# Nanobody changes on the face of a copper-binding helix bundle

A glutamate sat in the middle of this site, with small alanines beside it, an aspartate farther along its helix and a phenylalanine on a neighbouring one. The target was a four-helix bundle copper-binding protein from Algoriphagus, possibly one domain of it, and the binder was a nanobody. All structures and binding effects here were computed, not measured, and could be mistaken.

Target sequence: MTSLTPLKSDLCNALEQCIKDVQLLISTIKHGSDMKEFIAVAEHCLEACMACLDACESGRFDRGIMMADSAEACALCADQCESLDLPESRKCLASCKICLEELFHLLA

Starting nanobody: QVQLVESGGGLVQAEGSLRLSCLVSGDTSLAVALGWYRQAPGKQREFVARIYRSGYLLYADSVRGRFTISKDNSKKTLYLQMGSLQPEDTAVYYCRLESPYDYWGQGTQVTVSS

Co-folded model of the target and the binder:
């Protein structure tokens, strides 16, 4: 039996970093009233990544719809980050792209 | 596996309208987004509009308010309704499906004359 619990996979590491970067971005922009839609997208990404990370760490990783939903959330969040010119949005953009690449590799 | 076929391009006068269609065939269950891109002569391909699997819509600033992306799941067709067309909208328009494998259509020419 192969377990990912003793060693973190590239996906688990990417998800952990993406969650941290999205949380920081939300906290940075959360007081801006014109950012409601962006925050909703970022919160969607956070929820999807957290669910995917839980599955990844438990070693009970079910391919398919969960991964596609997470990939969509990462792709959408990355596109929104490109419209912002903040250090936090650039970090978030990079993290979301790495998550997307890892998810696509596993879905392929 | 997945095929994308664009149609609806042509010659149109400035301030005119066109509707592009993209027929999507194959298994799209893992697709995260469908979108339109364009490439004008001598320029890099640029993003125009995208619809995500969640239904969220995104537009390039240059087309917001003039173009509308939509899809009809029963006809497996993605649309781009283009209004208030200007000569700078002249380009080959491509349909793209984002999934673990990146799929592109062959493109359809849109020419806007002044």
């Amino acid at each position: 039996m192969t377990s990912l619990t003793p060693l973190k996979s590239d996906l688990c590491n990417a998800l952990e970093q993406c969650i941290k970067d999205v949380q920081l971005l939300i906290s940075t922009i959360k007081h801006g009233s014109d950012m409601k839609e962006f925050i909703a997208v970022a919160e969607h990404c956070l929820e999807a990544c957290m669910a995917c990370l839980d599955a990844c760490e438990s070693g009970r990783f079910d391919r398919g719809i969960m991964m596609a939903d997470s990939a969509e959330a990462c792709a959408l969040c990355a596109d929104q980050c490109e419209s912002l010119d903040l250090p936090e949005s650039r970090k978030c953009l990079a993290s979301c792209k790495i998550c997307l690449e890892e998810l696509f590799h596993l879905l392929a | 596996q997945v095929q994308l076929v664009e149609s609806g391009g042509g010659l149109v006068q400035a301030e005119g309208s066109l509707r592009l269609s993209c027929l999507v065939s194959g298994d799209t269950s893992l697709a995260v987004a469908l979108g339109w891109y364009r490439q004008a002569p001598g320029k890099q391909r640029e993003f125009v509009a995208r619809i995500y699997r969640s239904g969220y819509l995104l537009y390039a600033d240059s087309v917001r308010g003039r173009f509308t992306i939509s899809k009809d799941n029963s006809k497996k067709t993605l649309y781009l309704q283009m209004g208030s067309l200007q000569p700078e909208d002249t380009a080959v328009y491509y349909c793209r499906l984002e999934s673990p494998y990146d799929y592109w259509g062959q493109g359809t020419q849109v020419t806007v004359s002044s």

Numbering runs sequentially along each chain, with no antibody scheme. Every change was made in the nanobody, on the best design so far, which I call the template.

Initially, CDR1 residues L30 and V32 covered a patch that included target G64, A71 and L107. CDR2 ran along target E72, L76 and D79, where the nanobody's R50 formed a salt bridge with D79. CDR3 rested near target F104 and A108.

## Candidate 1: V32K, E98M, S99F

After V32K, E98M and S99F, predicted affinity was far lower, and no reliable pose emerged. V32 had packed against target A71, E72 and F104, while the two CDR3 residues had made little contact. Lysine may have been too long and charged for that spot, though the changes were not separated.

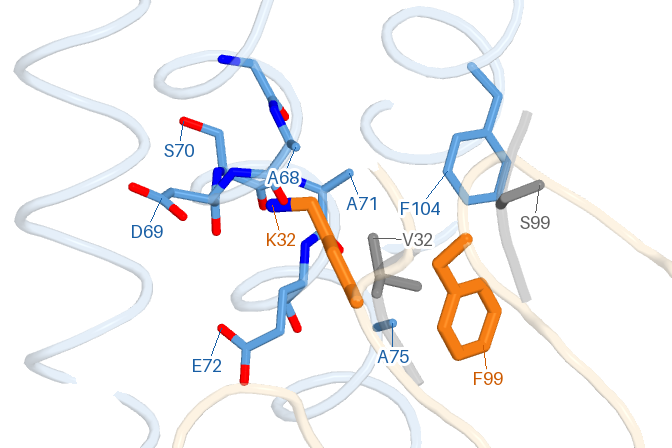
V32K and S99F laid onto the earlier pose near target A71, E72 and F104, with old side chains gray, new ones orange and target residues blue. Each close-up shows one of several predicted models, with close polar atoms joined by dashes; some don't hold up in repeat predictions, and the text doesn't count them.

## Candidate 2: S29A, L30Y, V32I

A quick pass on S29A, L30Y and V32I suggested better predicted binding, so this became the template. Y30 kept leucine's contacts with target G64 and L107 and added I65 and A68, while R53 came off A68. I32 kept valine's partners, and A29 made no lasting contact. Glycine and alanine leave room on a helix surface, which the broad ring plausibly filled, but the credit belongs to the whole set.

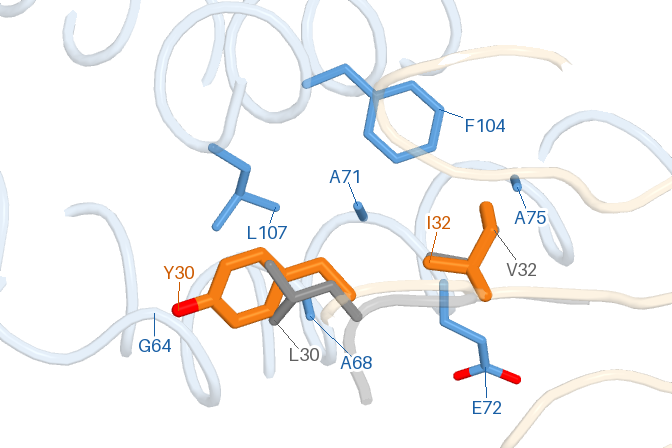
V32I and L30Y among target G64, A68, A71, F104 and L107.

## Candidate 3: P100I

Following P100I, the modelled complex was less stable. Proline in CDR3 had packed against target F104, L107 and A108. Isoleucine lost F104, and neighbouring Y101 lost A108. Both side chains are nonpolar, so proline's compact ring and constrained backbone were probably what mattered.

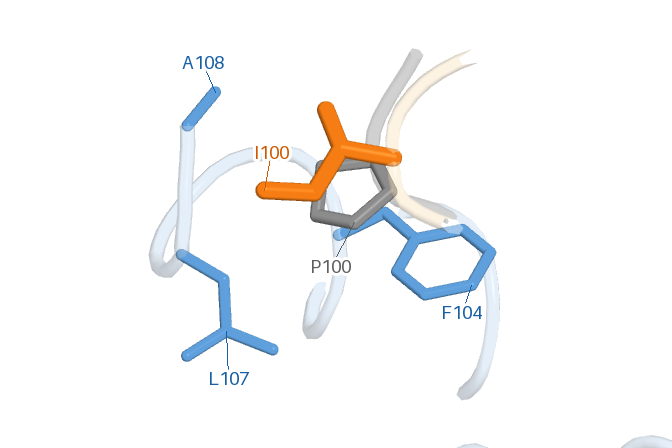
P100I beside target F104, L107 and A108.

## Candidate 4: L58Y

When it came to L58Y, predicted binding got better, and the change was carried forward. Leucine in CDR2 had simply leaned on target D79. Tyrosine kept that packing and added a hydrogen bond to the D79 backbone, which likely suited this polar edge of the site. Y52 also settled against D79, and R53 traded packing on target E72 for a salt bridge.

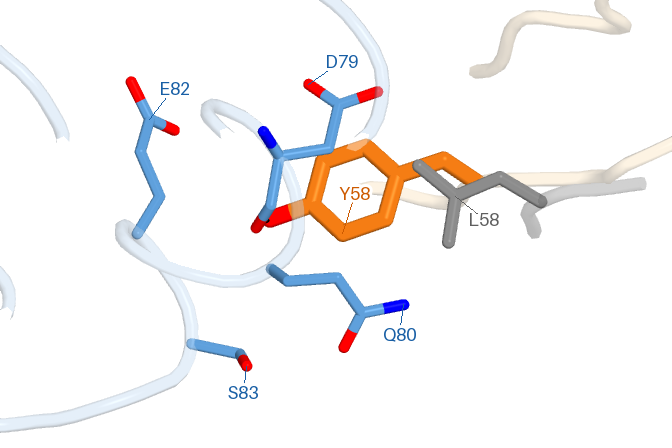
L58Y near target D79, Q80, E82 and S83.

## Candidate 5: Y30L, E98Q, P100R

After Y30L, E98Q and P100R, computed affinity was much lower. L30 held only target G64, giving up A68 and L107, and R100 kept only A108. Q98 merely grazed target L100. CDR2 also lost polar contacts to target E72 and E37. Thinner coverage of the nonpolar patch by both CDR1 and CDR3 could explain the drop.

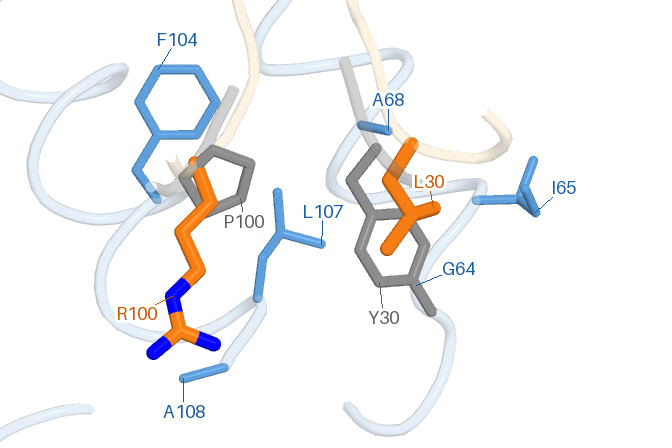
Y30L and P100R around target G64, A68, F104, L107 and A108.

## Candidate 6: Y52H, Y56V

Y52H with Y56V appeared to hurt predicted binding badly, leaving no dependable pose. Y52 had lain across target E72, A75, L76 and D79, hydrogen bonding to D79 and the A75 backbone. Y56 had packed on target L76 and bonded to E37 and Q80. Histidine is shorter than tyrosine and valine is small and nonpolar, so both probably fell short.

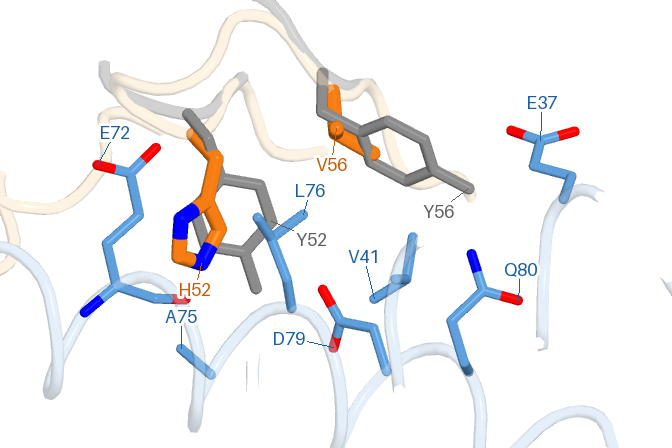
Y52H and Y56V laid onto the earlier pose near target E37, A75, L76 and D79.

## Candidate 7: Y30F, Y52F, Y56P

Following Y30F, Y52F and Y56P, the complex was predicted to be far less stable and could not be modelled convincingly. Phenylalanine kept the rings at 30 and 52 but removed the hydroxyls, including the one suited to bonding with target D79. Proline removed the ring over target L76 and may have distorted CDR2, so the hydroxyls alone cannot be blamed.

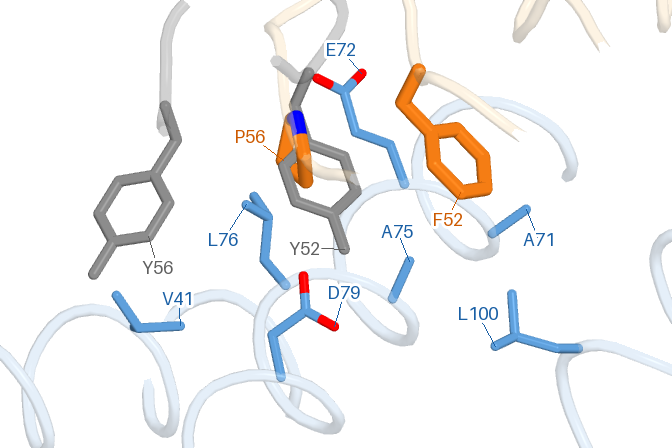
Y52F and Y56P near target V41, E72, L76 and D79.

## Candidate 8: Y30K, Y52A, Y58R

With Y30K, Y52A and Y58R, modelled binding got much worse, and the pose was unresolved. The lost tyrosines had covered the target from G64 and L107 across to D79. Positive charges might look attractive against an acidic helix, but they apparently could not replace the fitted rings, and alanine offered little to pack at 52.

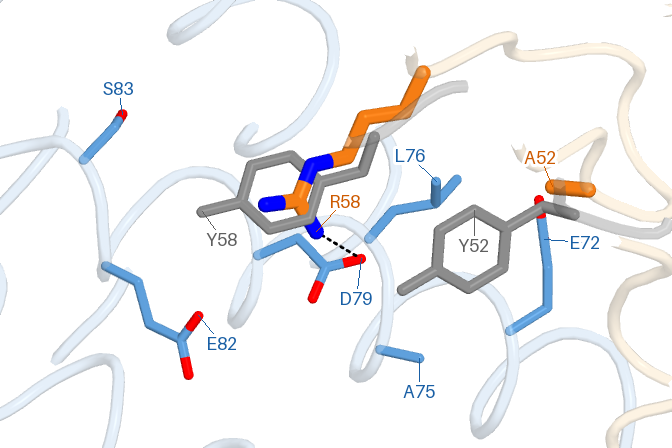
Y52A and Y58R near target E72, A75, D79 and E82.

## Candidate 9: S99D

After S99D, predicted affinity fell sharply. Serine and aspartate both just brushed target F104, so the local contacts do not explain it. Farther away, Y30 lost target A68 and Y52 lost its packing on D79. A negative charge beside a hydrophobic patch, on an already acidic target, may have been costly.

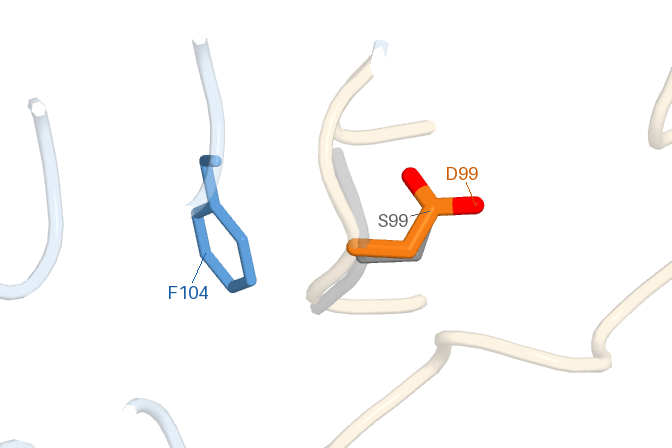
S99D beside target F104.

## Candidate 10: R53N, S54I

On a quick pass, R53N with S54I helped predicted binding, and the pair joined the template. R53 gave up salt bridges to target D69 and E72, while N53 packed on E72 and formed a backbone hydrogen bond to it. I54 lost serine's side-chain bond to E72 but kept the backbone one, and Y56 lost its bond to target E37. The contacts alone do not account for the gain, though the loop may have seated its backbone more closely around the glutamate.

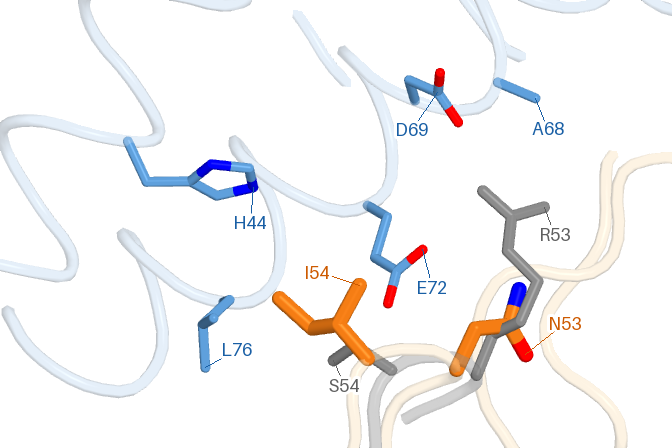
R53N and S54I near target H44, D69, E72 and L76.

## Candidate 11: I32P, I54R

Following I32P and I54R, computed stability dropped steeply, with no trustworthy pose. I32 had packed on target A71, E72 and F104, and proline may have bent CDR1 away from them. Residue 54 had held E72 through its backbone, so arginine had no assured way to add a salt bridge.

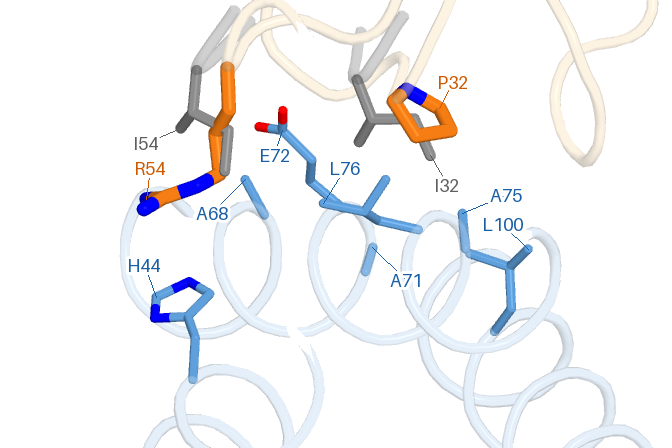
I32P and I54R near target H44, A71, E72 and L76.

## Candidate 12: Y30N, Y58M, Y101H

As for Y30N, Y58M and Y101H, predicted binding got far worse, and no clear pose was found. Asparagine was small and polar for the patch around target G64 and L107. Methionine lacked the hydroxyl for the target's D79 backbone, and histidine offered a smaller ring to A108. Any of these could have contributed.

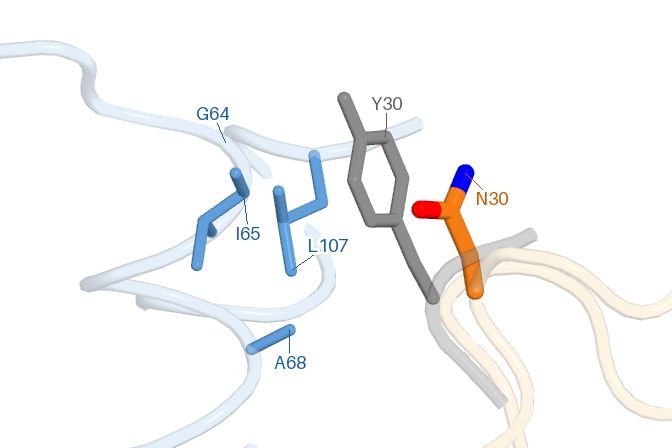
Y30N laid onto the earlier pose by target G64, I65, A68 and L107.

## Candidate 13: I32G, N53D, I54V

After I32G, N53D and I54V, expected affinity was far lower, and the nanobody could not be placed reliably. Glycine removed the side chain that had met target A71 and F104. Aspartate put a negative charge where N53 had touched target E72, inviting repulsion. Both seem likelier causes than the mild trim at 54.

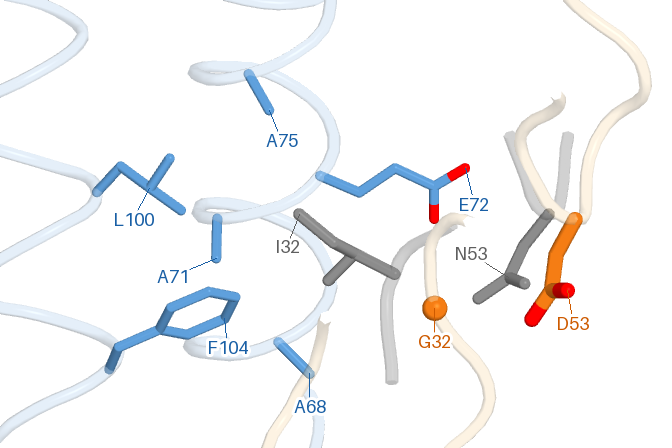
I32G and N53D laid onto the earlier pose near target A71, E72 and F104.

## Candidate 14: P100M, Y101M

P100M with Y101M looked very damaging to predicted binding. M100 kept target L107 and A108 but lost F104, as isoleucine had. M101 made no lasting contact where tyrosine had met A108, and Y30 slipped off target L107. Flexible chains apparently held this corner less well than rings.

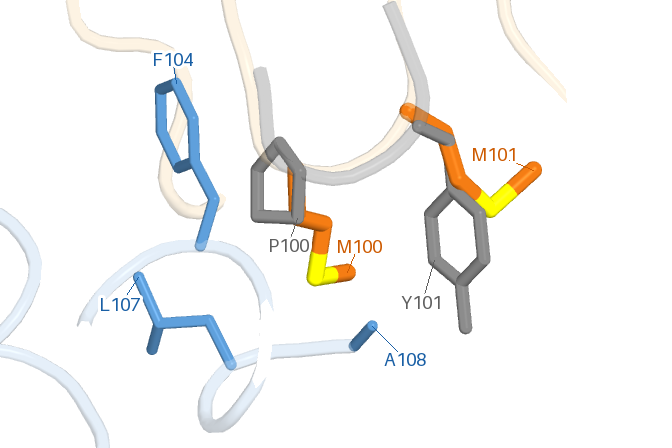
P100M and Y101M beside target F104, L107 and A108.

## Candidate 15: Y52V, Y56I, P100L

Following Y52V, Y56I and P100L, the modelled complex was much less stable and had no credible pose. Valine could not offer Y52's side-chain hydrogen bonding near target D79. The rings that had met target E37 and L76 (Y56) and F104 (P100) were gone too. Hydrophobicity alone seemed a poor substitute for shape.

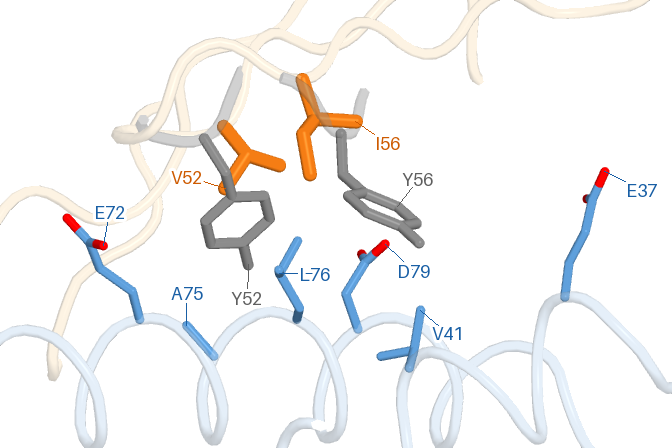
Y52V and Y56I near target E37, E72, L76 and D79.

## Candidate 16: Y30I, N53R, Y58L

Turning to Y30I, N53R and Y58L, computed binding got much worse and the pose moved. I30 only skimmed target L107, losing G64 and A68, and L58 lost the bond to the target's D79 backbone. R53 regained salt bridges with target D69 and E72, which evidently did not compensate.

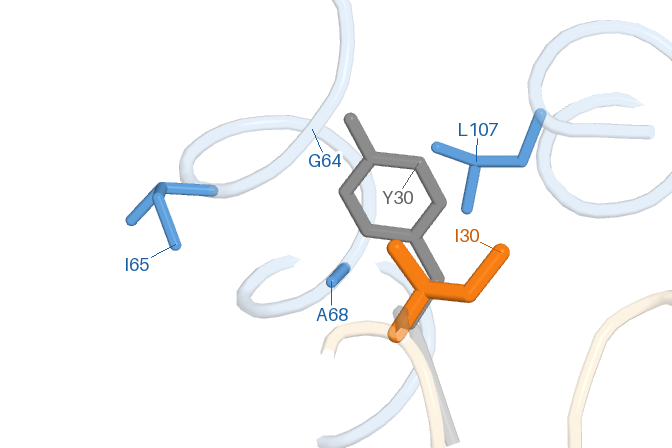
Y30I near target G64, I65, A68 and L107.

## Candidate 17: P100Q

After P100Q, predicted affinity was far lower and the nanobody shifted. Glutamine lost target F104 and L107 and scarcely reached A108. Made alone, this change supported the idea that the spot suits a compact, rigid, nonpolar residue.

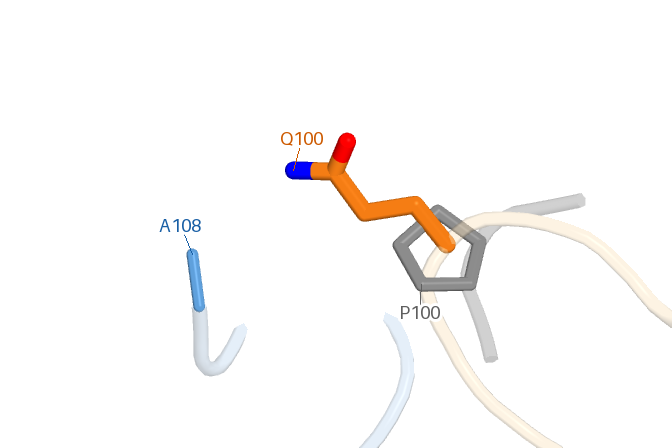
P100Q near target A108, with the old binder laid onto the new pose.

## Candidate 18: Y30I, Y52F, I54S

A quick pass on Y30I, Y52F and I54S showed a large predicted loss of binding and no settled pose. Serine at 54 had been compatible with earlier templates. That points toward the missing ring over target G64 and A68, the missing hydroxyl near target D79, or both.

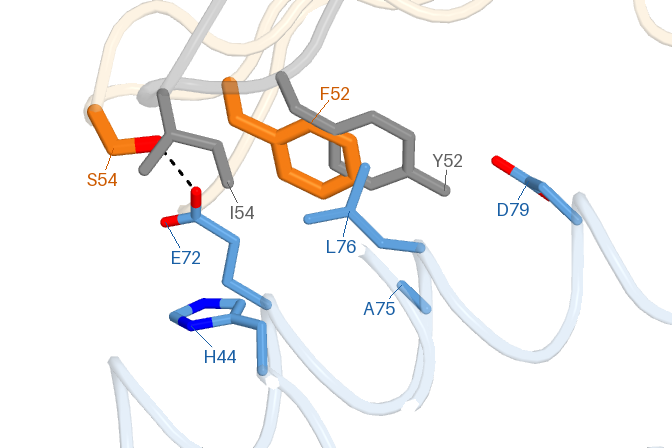
Y52F and I54S near target H44, E72, L76 and D79.

## The resulting design

Candidate 10 was the best overall, carrying S29A, L30Y, V32I, R53N, S54I and L58Y. It was predicted to bind far better than the starting nanobody, with a confidently modelled interface.

Final nanobody: QVQLVESGGGLVQAEGSLRLSCLVSGDTAYAIALGWYRQAPGKQREFVARIYNIGYLYYADSVRGRFTISKDNSKKTLYLQMGSLQPEDTAVYYCRLESPYDYWGQGTQVTVSS

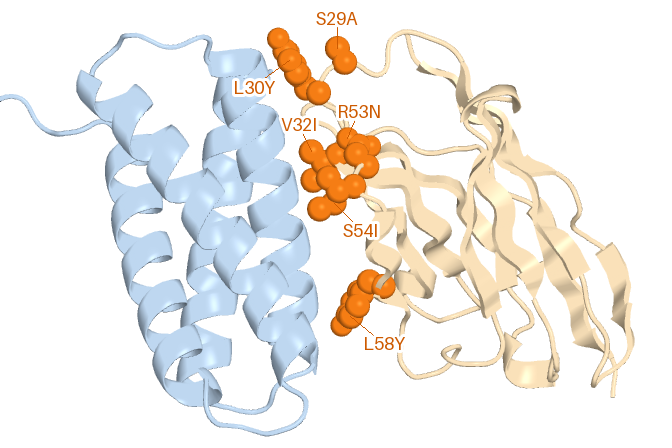
The whole final complex, with the target pale blue, the nanobody pale orange and side chains that differ from the start as orange spheres.

## What this target wants

On the nonpolar patch, the predictions favored a broad tyrosine at nanobody position 30 over target G64, A68 and L107, and a branched hydrophobic residue at 32 against A71 and F104. Proline at 100 beat every replacement, none of which kept a contact with target F104, and Y101 sat alongside on A108.

On the acidic stretch, they favored tyrosines that both pack and hydrogen bond: Y52 along target E72 to D79, and Y58 at the D79 backbone. Y56 covered target L76, and R50, never varied, paired with D79. At target E72, the neutral N53 and I54 pair, bonding through the backbone, was preferred to arginine and serine.

The predictions argued against aspartate at 99, against replacing P100 and against stripping out the interface tyrosines. The tyrosines were only removed alongside other changes, so their individual importance is less certain.